Researcher: The target is the HTH-type transcriptional regulator BetI from Actinomycetes.

Target sequence: MSGAGTRAERASVDKFATRRRELADSALAAIAEQGYARTGMRDIAAHSALSHGALHYYFEDKDDIIRQAIWQYKSECARRYDPIVETAVSASELVERFSAEMTATLRDESDMHRLWYDLRNQALFDDGFRETIVAIDDLLRDMVWAVVTRYAELRDASPVVDRVEAYALFDGLFLNCLIAYLRGDLSALDRIRDSSGRLLASAIRS

Starting minibinder: GKKLNTYEKMTLKLELRTYEAVIRAYESGDYDDDDDDDDDDDKEDKRLFIAEAKVAEGLKEEAQRILAEQ

A model of the two together, with the target as the first chain:
Amino acid sequence: MSGAGTRAERASVDKFATRRRELADSALAAIAEQGYARTGMRDIAAHSALSHGALHYYFEDKDDIIRQAIWQYKSECARRYDPIVETAVSASELVERFSAEMTATLRDESDMHRLWYDLRNQALFDDGFRETIVAIDDLLRDMVWAVVTRYAELRDASPVVDRVEAYALFDGLFLNCLIAYLRGDLSALDRIRDSSGRLLASAIRS
Amino acid sequence: GKKLNTYEKMTLKLELRTYEAVIRAYESGDYDDDDDDDDDDDKEDKRLFIAEAKVAEGLKEEAQRILAEQ
Repeated sequence: MSGAGTRAERASVDKFATRRRELADSALAAIAEQGYARTGMRDIAAHSALSHGALHYYFEDKDDIIRQAIWQYKSECARRYDPIVETAVSASELVERFSAEMTATLRDESDMHRLWYDLRNQALFDDGFRETIVAIDDLLRDMVWAVVTRYAELRDASPVVDRVEAYALFDGLFLNCLIAYLRGDLSALDRIRDSSGRLLASAIRS
Repeated sequence: GKKLNTYEKMTLKLELRTYEAVIRAYESGDYDDDDDDDDDDDKEDKRLFIAEAKVAEGLKEEAQRILAEQ
């Protein structure tokens, strides 16, 4: 028999996928409210329609939910730049839209980015999130490279850095701005807006 | 086999972990506690879970097969 199954089985598979996505969204909401360390399974269940007991049917522990949540969140973050790369018709438009998105996500989602860097730092020490972190890094590296190469194309120029170097530049900028922003230094928003353009310009040879 | 990109591969790996969790929960039998205080929402959740568990082994095997081809 094929994997399609009965109508009831297909409805269950669709519900299964929906519950997983909803729980990931609930975890993100709980973490945004109270931080990773203070968020438990009960807190996640409280942000969802699923009972606390039923939540364990789908996930072994908090880390399984967090793994799904950070994957879902960061992969979406990376894809936010696709329409910018695909539709910008000038270098100045690309810079404006790219820097605006970098600024907005720093301002509006700093707690989620803090979770990202916490998990990435943990991957230096153990395997719990390492595979997920490596996959996210790969997506973000590809996103940054797409932005840099589109910028170079719009400037009729070539990059002077490679994929790894480009990601290191923007990752380092973002992390430093994030640290400042989390300390209450609102000038970090100006910094990330302005430096995003300067780093793009420095990544190419005109 | 078809080559999966990074997004597809990681998504499938996370789906596999969930299938494994569902199978473990089903095999444990904890969901089948006939507690009289179950409400209608708990009964529906249990029914849907059992239906999902019945397909989870096939989904697990397919995900494992695809990932092994990568």

Modeller: All structures and binding outcomes here are computed predictions, not measurements.

Researcher: What happens with binder mutations Thr11 to Val and Phe49 to Leu?

Modeller: Thr11, in helix 1, hydrogen-bonds to target Trp71, and Phe49, in helix 3, rests against target Tyr57. Predicted binding is weaker. Val11 only grazes Trp71, Leu49 has no lasting contact, and the binder shifts. Either loss could be responsible, and the starting design remains the incumbent.

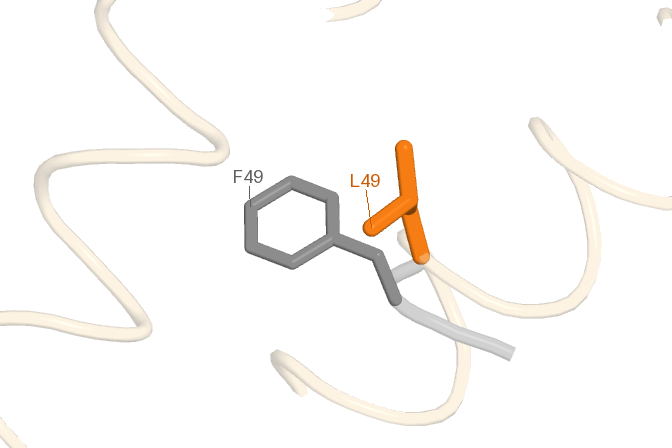
Phe49 to Leu, old binder overlaid on the new pose, with the old side chain gray, the new orange, and no target residue (otherwise blue) near enough to draw. Only one of the repeated predictions is pictured each time, with dashes for its possible hydrogen bonds; the text goes by what most predictions agree on, which may be fewer bonds.

Researcher: And Arg17 to Glu, in helix 1?

Modeller: Arg17 forms a salt bridge with target Asp64 but lies against the target's positive Arg67. Predicted binding is much stronger, so this becomes the incumbent. The binder repositions, and Glu17 pairs with Arg67. Turning that repulsion into attraction probably outweighs the new like-charge approach to Asp64.

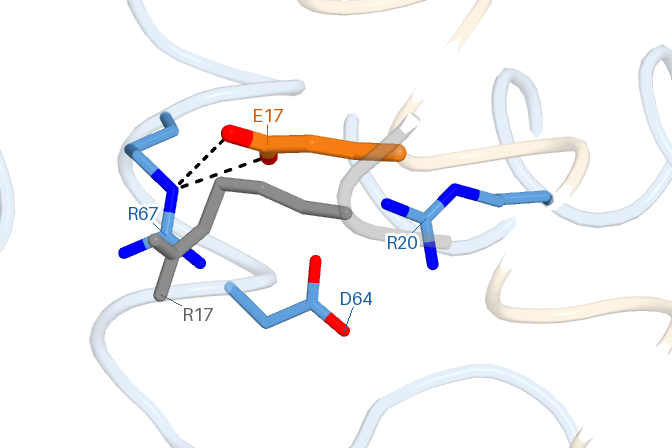
Arg17 to Glu, with target Arg20, Asp64 and Arg67.

Researcher: Keeping Glu17, what about Lys13 to Tyr?

Modeller: Lys13, a helical turn away, forms a salt bridge with target Glu131. The mutation is expected to hurt badly. No reliable pose emerges, so the new contacts are unknown, though losing the charge pair is a plausible cause.

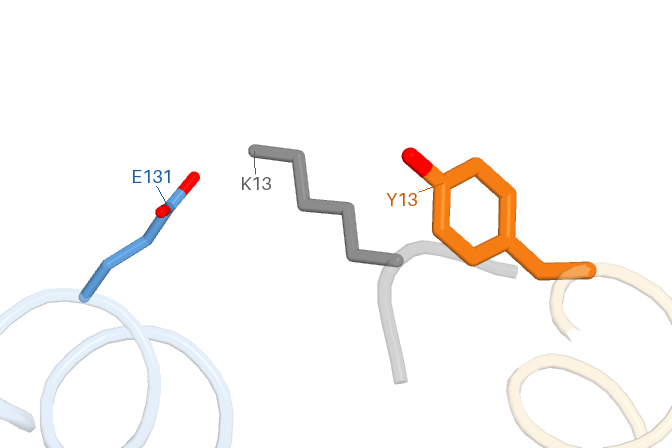
Lys13 to Tyr, overlaid on the earlier pose, with target Glu131.

Researcher: What does Asp45 to Leu do in helix 3?

Modeller: Asp45 pairs with target Arg19 and hydrogen-bonds to target Tyr58. Predicted binding is weaker than the incumbent's. Leucine finds no stable contact, presumably because it can replace neither polar interaction.

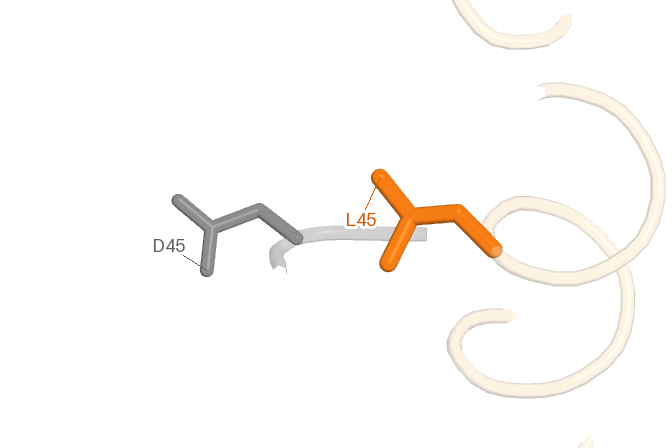
Asp45 to Leu, old binder overlaid on the new pose, with no target residue near enough to draw.

Researcher: How about Lys13 to Arg with Ala21 to Ile?

Modeller: Lys13 pairs with target Glu131, while Ala21, further along helix 1, touches target Phe16 and Arg20. Together they are expected to hurt greatly. Arg13 keeps the salt bridge, and Ile21 meets target Phe16 and Glu60. The branched isoleucine may crowd its site, but neither mutation is tested alone.

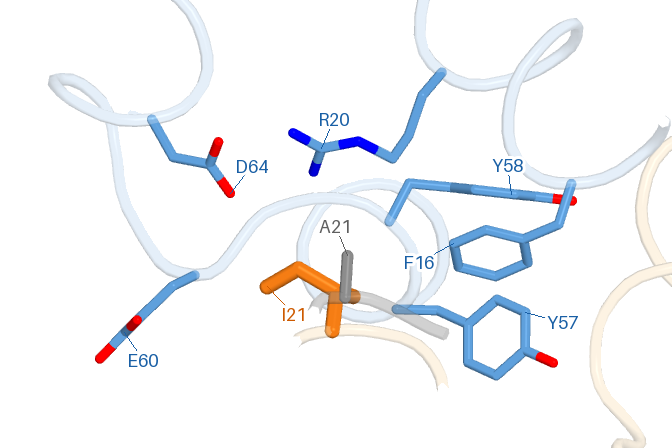
Ala21 to Ile, with target Phe16, Arg20, Tyr57, Tyr58, Glu60 and Asp64.

Researcher: And Glu17 to Lys with Tyr31 to Phe?

Modeller: Glu17 pairs with target Arg67, and Tyr31, in helix 2, contacts target Ala54 and Tyr57. Predicted binding is much weaker. The binder moves, Lys17 merely brushes target Asp64, and Phe31 keeps only Tyr57. Restoring a positive charge near Arg67 is a likely cost, although the missing hydroxyl may also matter.

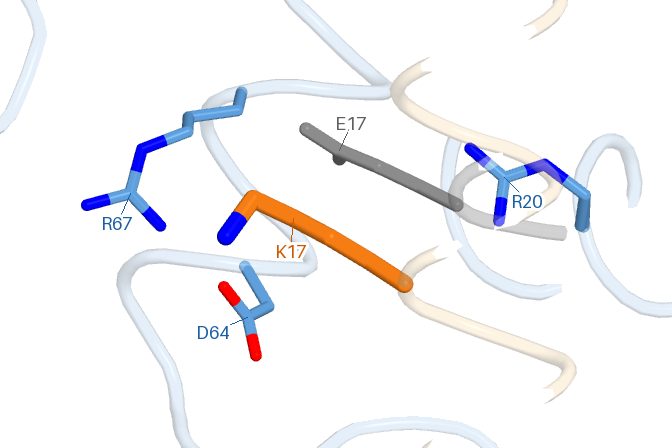
Glu17 to Lys, with target Arg20, Asp64 and Arg67.

Researcher: What about Leu14 to Glu, in helix 1?

Modeller: Leu14 sits against target Arg67 and Trp71. This is expected to hurt severely. Glu14 leaves both and hydrogen-bonds to target Gln68, apparently a poor exchange for nonpolar packing on the tryptophan.

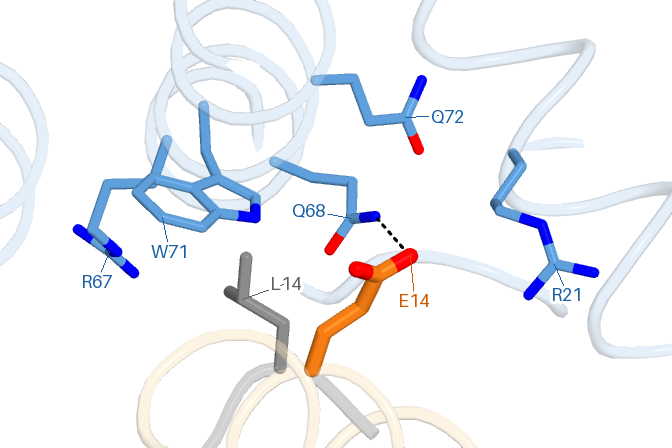
Leu14 to Glu, with target Arg21, Arg67, Gln68, Trp71 and Gln72.

Researcher: How does Thr18 to Trp fare, a turn further on?

Modeller: Thr18 touches target Ala17 and hydrogen-bonds to target Arg20. Predicted binding is far weaker. Trp18 reaches target Arg20, Leu23, Tyr58 and Phe59, but the pose changes and binder Thr6 loses its hydrogen bond to target Asp138. Accommodating so large a ring may disturb distant contacts.

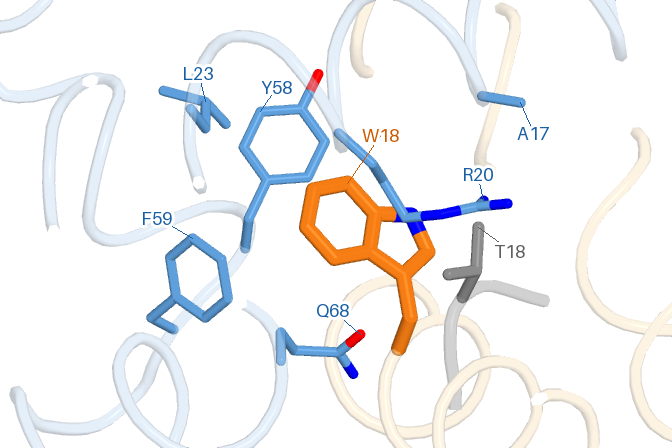
Thr18 to Trp, with target Ala17, Arg20, Leu23, Tyr58, Phe59 and Gln68.

Researcher: And Leu14 to Tyr?

Modeller: Replacing the leucine against target Arg67 and Trp71 gives weaker predicted binding. Tyr14 keeps both contacts and hydrogen-bonds to target Thr132 and the Arg67 backbone. However, binder Glu17 loses its salt bridge, suggesting that the larger side chain gains its bonds at a neighbour's expense.

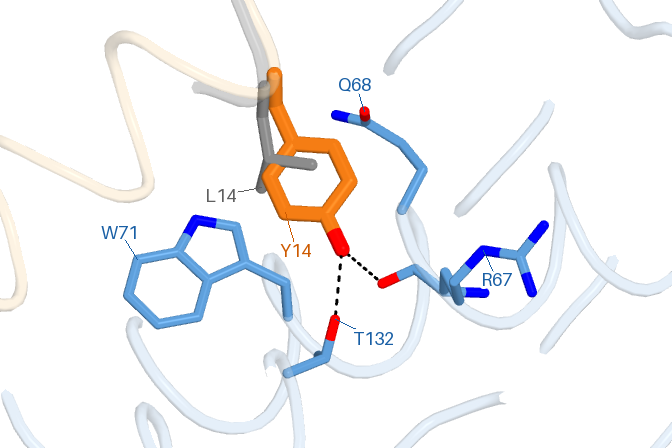
Leu14 to Tyr, with target Arg67, Gln68, Trp71 and Thr132.

Researcher: What about Leu14 to Ala with Glu52 to Pro?

Modeller: Leu14 contacts target Arg67 and Trp71. Glu52, in helix 3, touches target Glu9 and Val13 and hydrogen-bonds to Ser12. The pair is expected to hurt greatly. Ala14 just grazes target Gln68, and Pro52 touches only Ser12. Lost packing and proline's tendency to disrupt helices could both contribute.

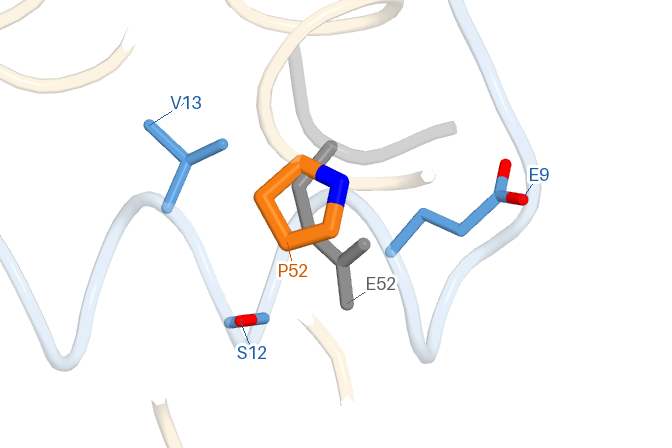
Glu52 to Pro, with target Glu9, Ser12 and Val13.

Researcher: And Thr18 to Phe with Glu52 to Phe?

Modeller: Thr18 contacts target Ala17 and Arg20, and Glu52 contacts target Glu9, Ser12 and Val13. Predicted binding is stronger, and both mutations join Glu17 in the incumbent. In a shifted pose, both rings meet target Phe16, with Phe18 also on Arg20 and Phe52 on Val13. Covering this largely nonpolar patch probably repays the lost hydrogen bonds, though this round cannot divide the credit.

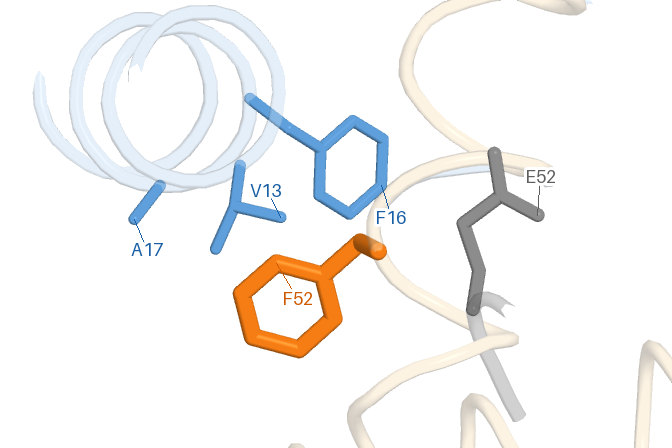
Glu52 to Phe, old binder overlaid on the new pose, with target Val13, Phe16 and Ala17.

Researcher: On that incumbent, what does Ala25 to Lys do?

Modeller: Ala25, in helix 1, has no lasting target contact. Predicted binding is about the same. Lys25 reaches target Tyr57, which seemingly adds little, and the mutation is not kept.

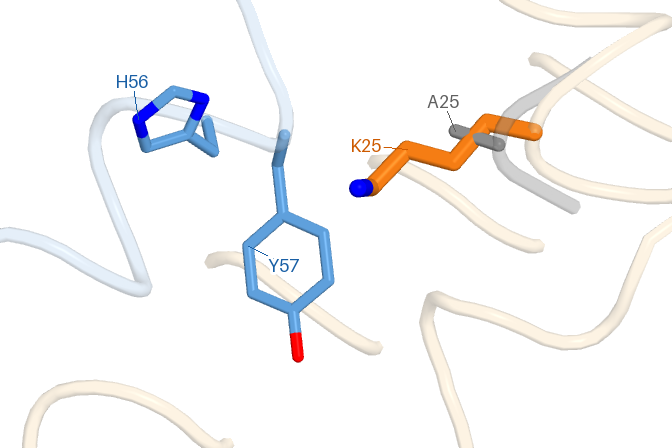
Ala25 to Lys, with target His56 and Tyr57.

Researcher: What if Ala25 to Lys comes with Asp38 to Leu?

Modeller: Neither Ala25 nor the loop residue Asp38 consistently touches the target. Predicted binding hardly changes, so the incumbent stays. Lys25 again meets target Tyr57, which Leu38 only skims, suggesting both positions are peripheral.

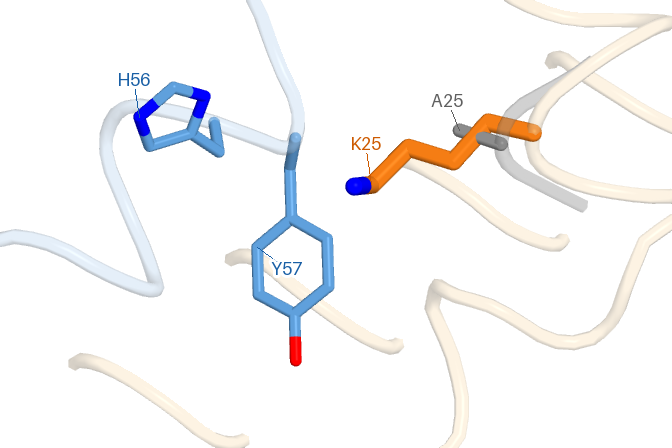
Ala25 to Lys in the paired variant, with target His56 and Tyr57.

Researcher: How about Thr11 to Asn with Leu14 to Ala?

Modeller: Both original residues engage target Trp71, Thr11 by a hydrogen bond and Leu14 by packing. The combination is expected to hurt. Asn11 preserves the bond, but Ala14 only brushes target Gln68. Shortening the leucine is the likelier cause, though it is not isolated.

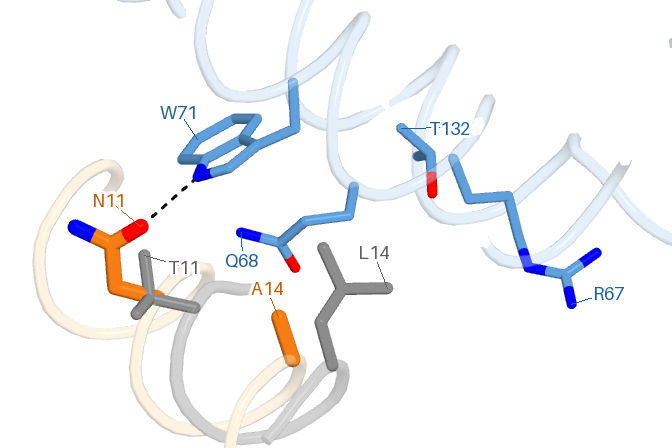
Leu14 to Ala and Thr11 to Asn, with target Arg67, Gln68, Trp71 and Thr132.

Researcher: And Thr6 to Ile with Leu14 to Ala?

Modeller: Thr6, early in helix 1, touches target Ala135 and Leu139 and hydrogen-bonds to Asp138, while Leu14 rests on target Trp71. Predicted binding weakens. Ile6 touches only Asp138, with no hydroxyl to bond it, Ala14 loses steady contact, and binder Glu17 loses its salt bridge. Either mutation could loosen this helix's fit.

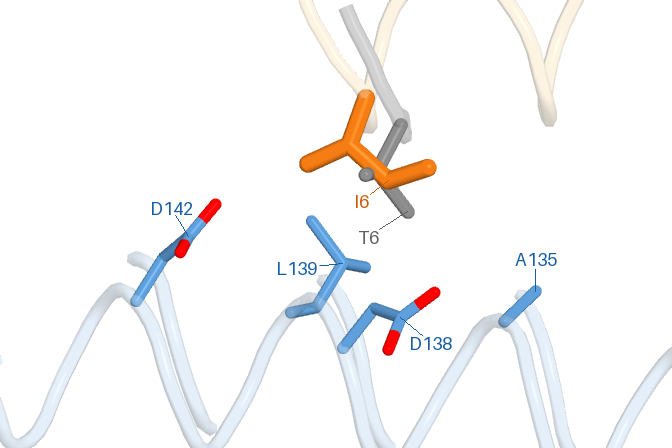
Thr6 to Ile, with target Ala135, Asp138, Leu139 and Asp142.

Researcher: What does Ala21 to Ser do?

Modeller: Ala21 now lies against target Glu60. Predicted binding is essentially unchanged, and alanine stays. Serine makes the same contact, probably because it is similarly small.

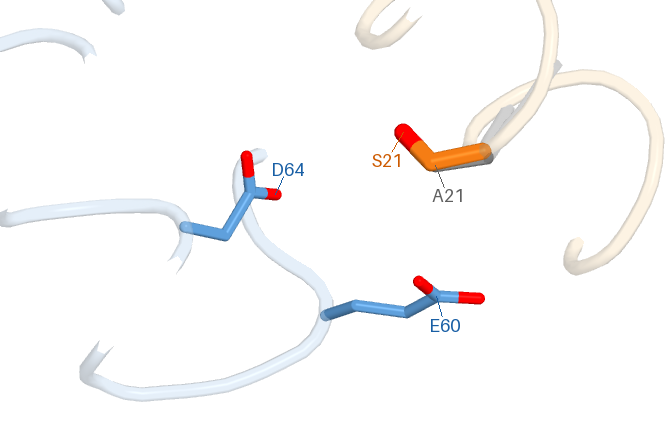
Ala21 to Ser, with target Glu60 and Asp64.

Researcher: What about Phe52 to Glu, restoring the original residue?

Modeller: Phe52 covers target Val13 and Phe16. Predicted binding is much weaker. The binder shifts, and Glu52 touches Phe16, pairs with target Arg19 and hydrogen-bonds to target Tyr58, while binder Glu44 loses its salt bridge to target Lys15. This isolates Phe52 as important when Phe18 is present, probably through nonpolar packing.

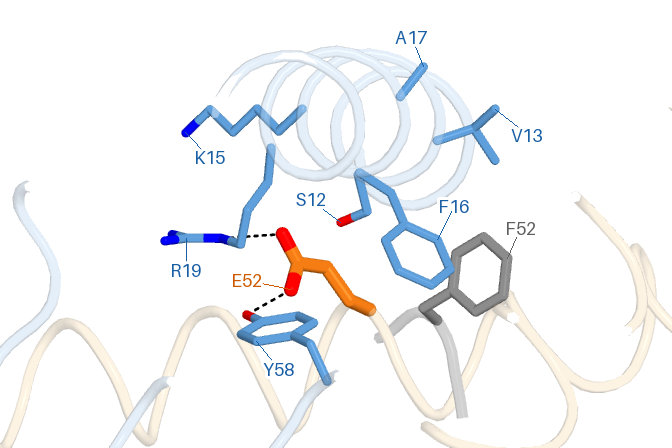
Phe52 to Glu, with target Ser12, Val13, Lys15, Phe16, Ala17, Arg19 and Tyr58.

Researcher: And Lys46 to Ala, in helix 3?

Modeller: Lys46 leans on target Tyr57. The mutation is expected to make little difference and is not kept. Alanine still touches that ring, so lysine's length and charge appear dispensable.

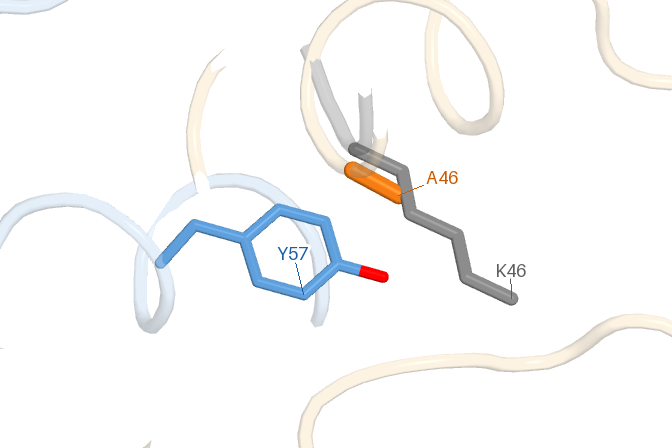
Lys46 to Ala, with target Tyr57.

Researcher: Which design is best overall?

Modeller: The one carrying Arg17 to Glu, Thr18 to Phe and Glu52 to Phe. Its predicted binding is much stronger than the starting design's, and its interface is modelled with confidence.

Final sequence: GKKLNTYEKMTLKLELEFYEAVIRAYESGDYDDDDDDDDDDDKEDKRLFIAFAKVAEGLKEEAQRILAEQ

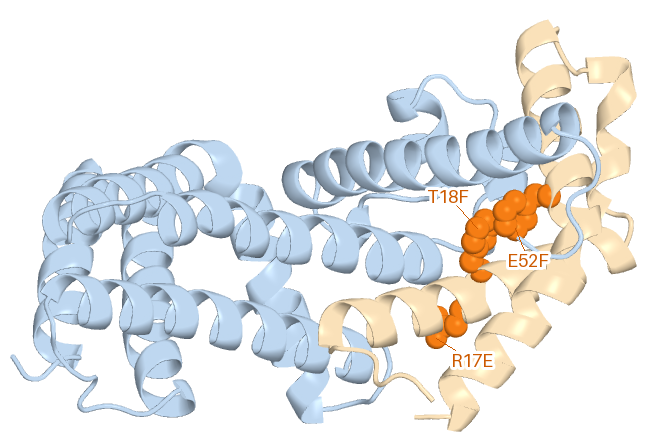
The final complex, with the target pale blue, the binder pale orange and the side chains changed from the start as orange spheres.

Researcher: What does this target want from a binder?

Modeller: On binder helix 1, the predictions favor a negative charge at 17 facing target Arg67, lysine at 13 facing target Glu131, and a medium-sized nonpolar leucine at 14 against target Trp71. Binder Tyr7 and Met10 also pack on that tryptophan, and Thr6 and Thr11 supply hydrogen bonds, though none of these four is tested alone. Small side chains suit position 21.

On helix 3, they favor an aromatic Phe52 against target Val13 and Phe16, accompanied by Phe18 from helix 1, and an acidic Asp45 for target Arg19 and Tyr58. The mutations tried at binder positions 25, 38 and 46 matter little.

They argue against a positive charge at 17, tyrosine at 13, tryptophan at 18, leucine at 45, and glutamate or tyrosine at 14. Alanine at 14, isoleucine at 21 and proline at 52 are suspect, but appear only in paired mutations. New contacts are not expected to help on their own merits if they displace the packing and charge pairs already in place.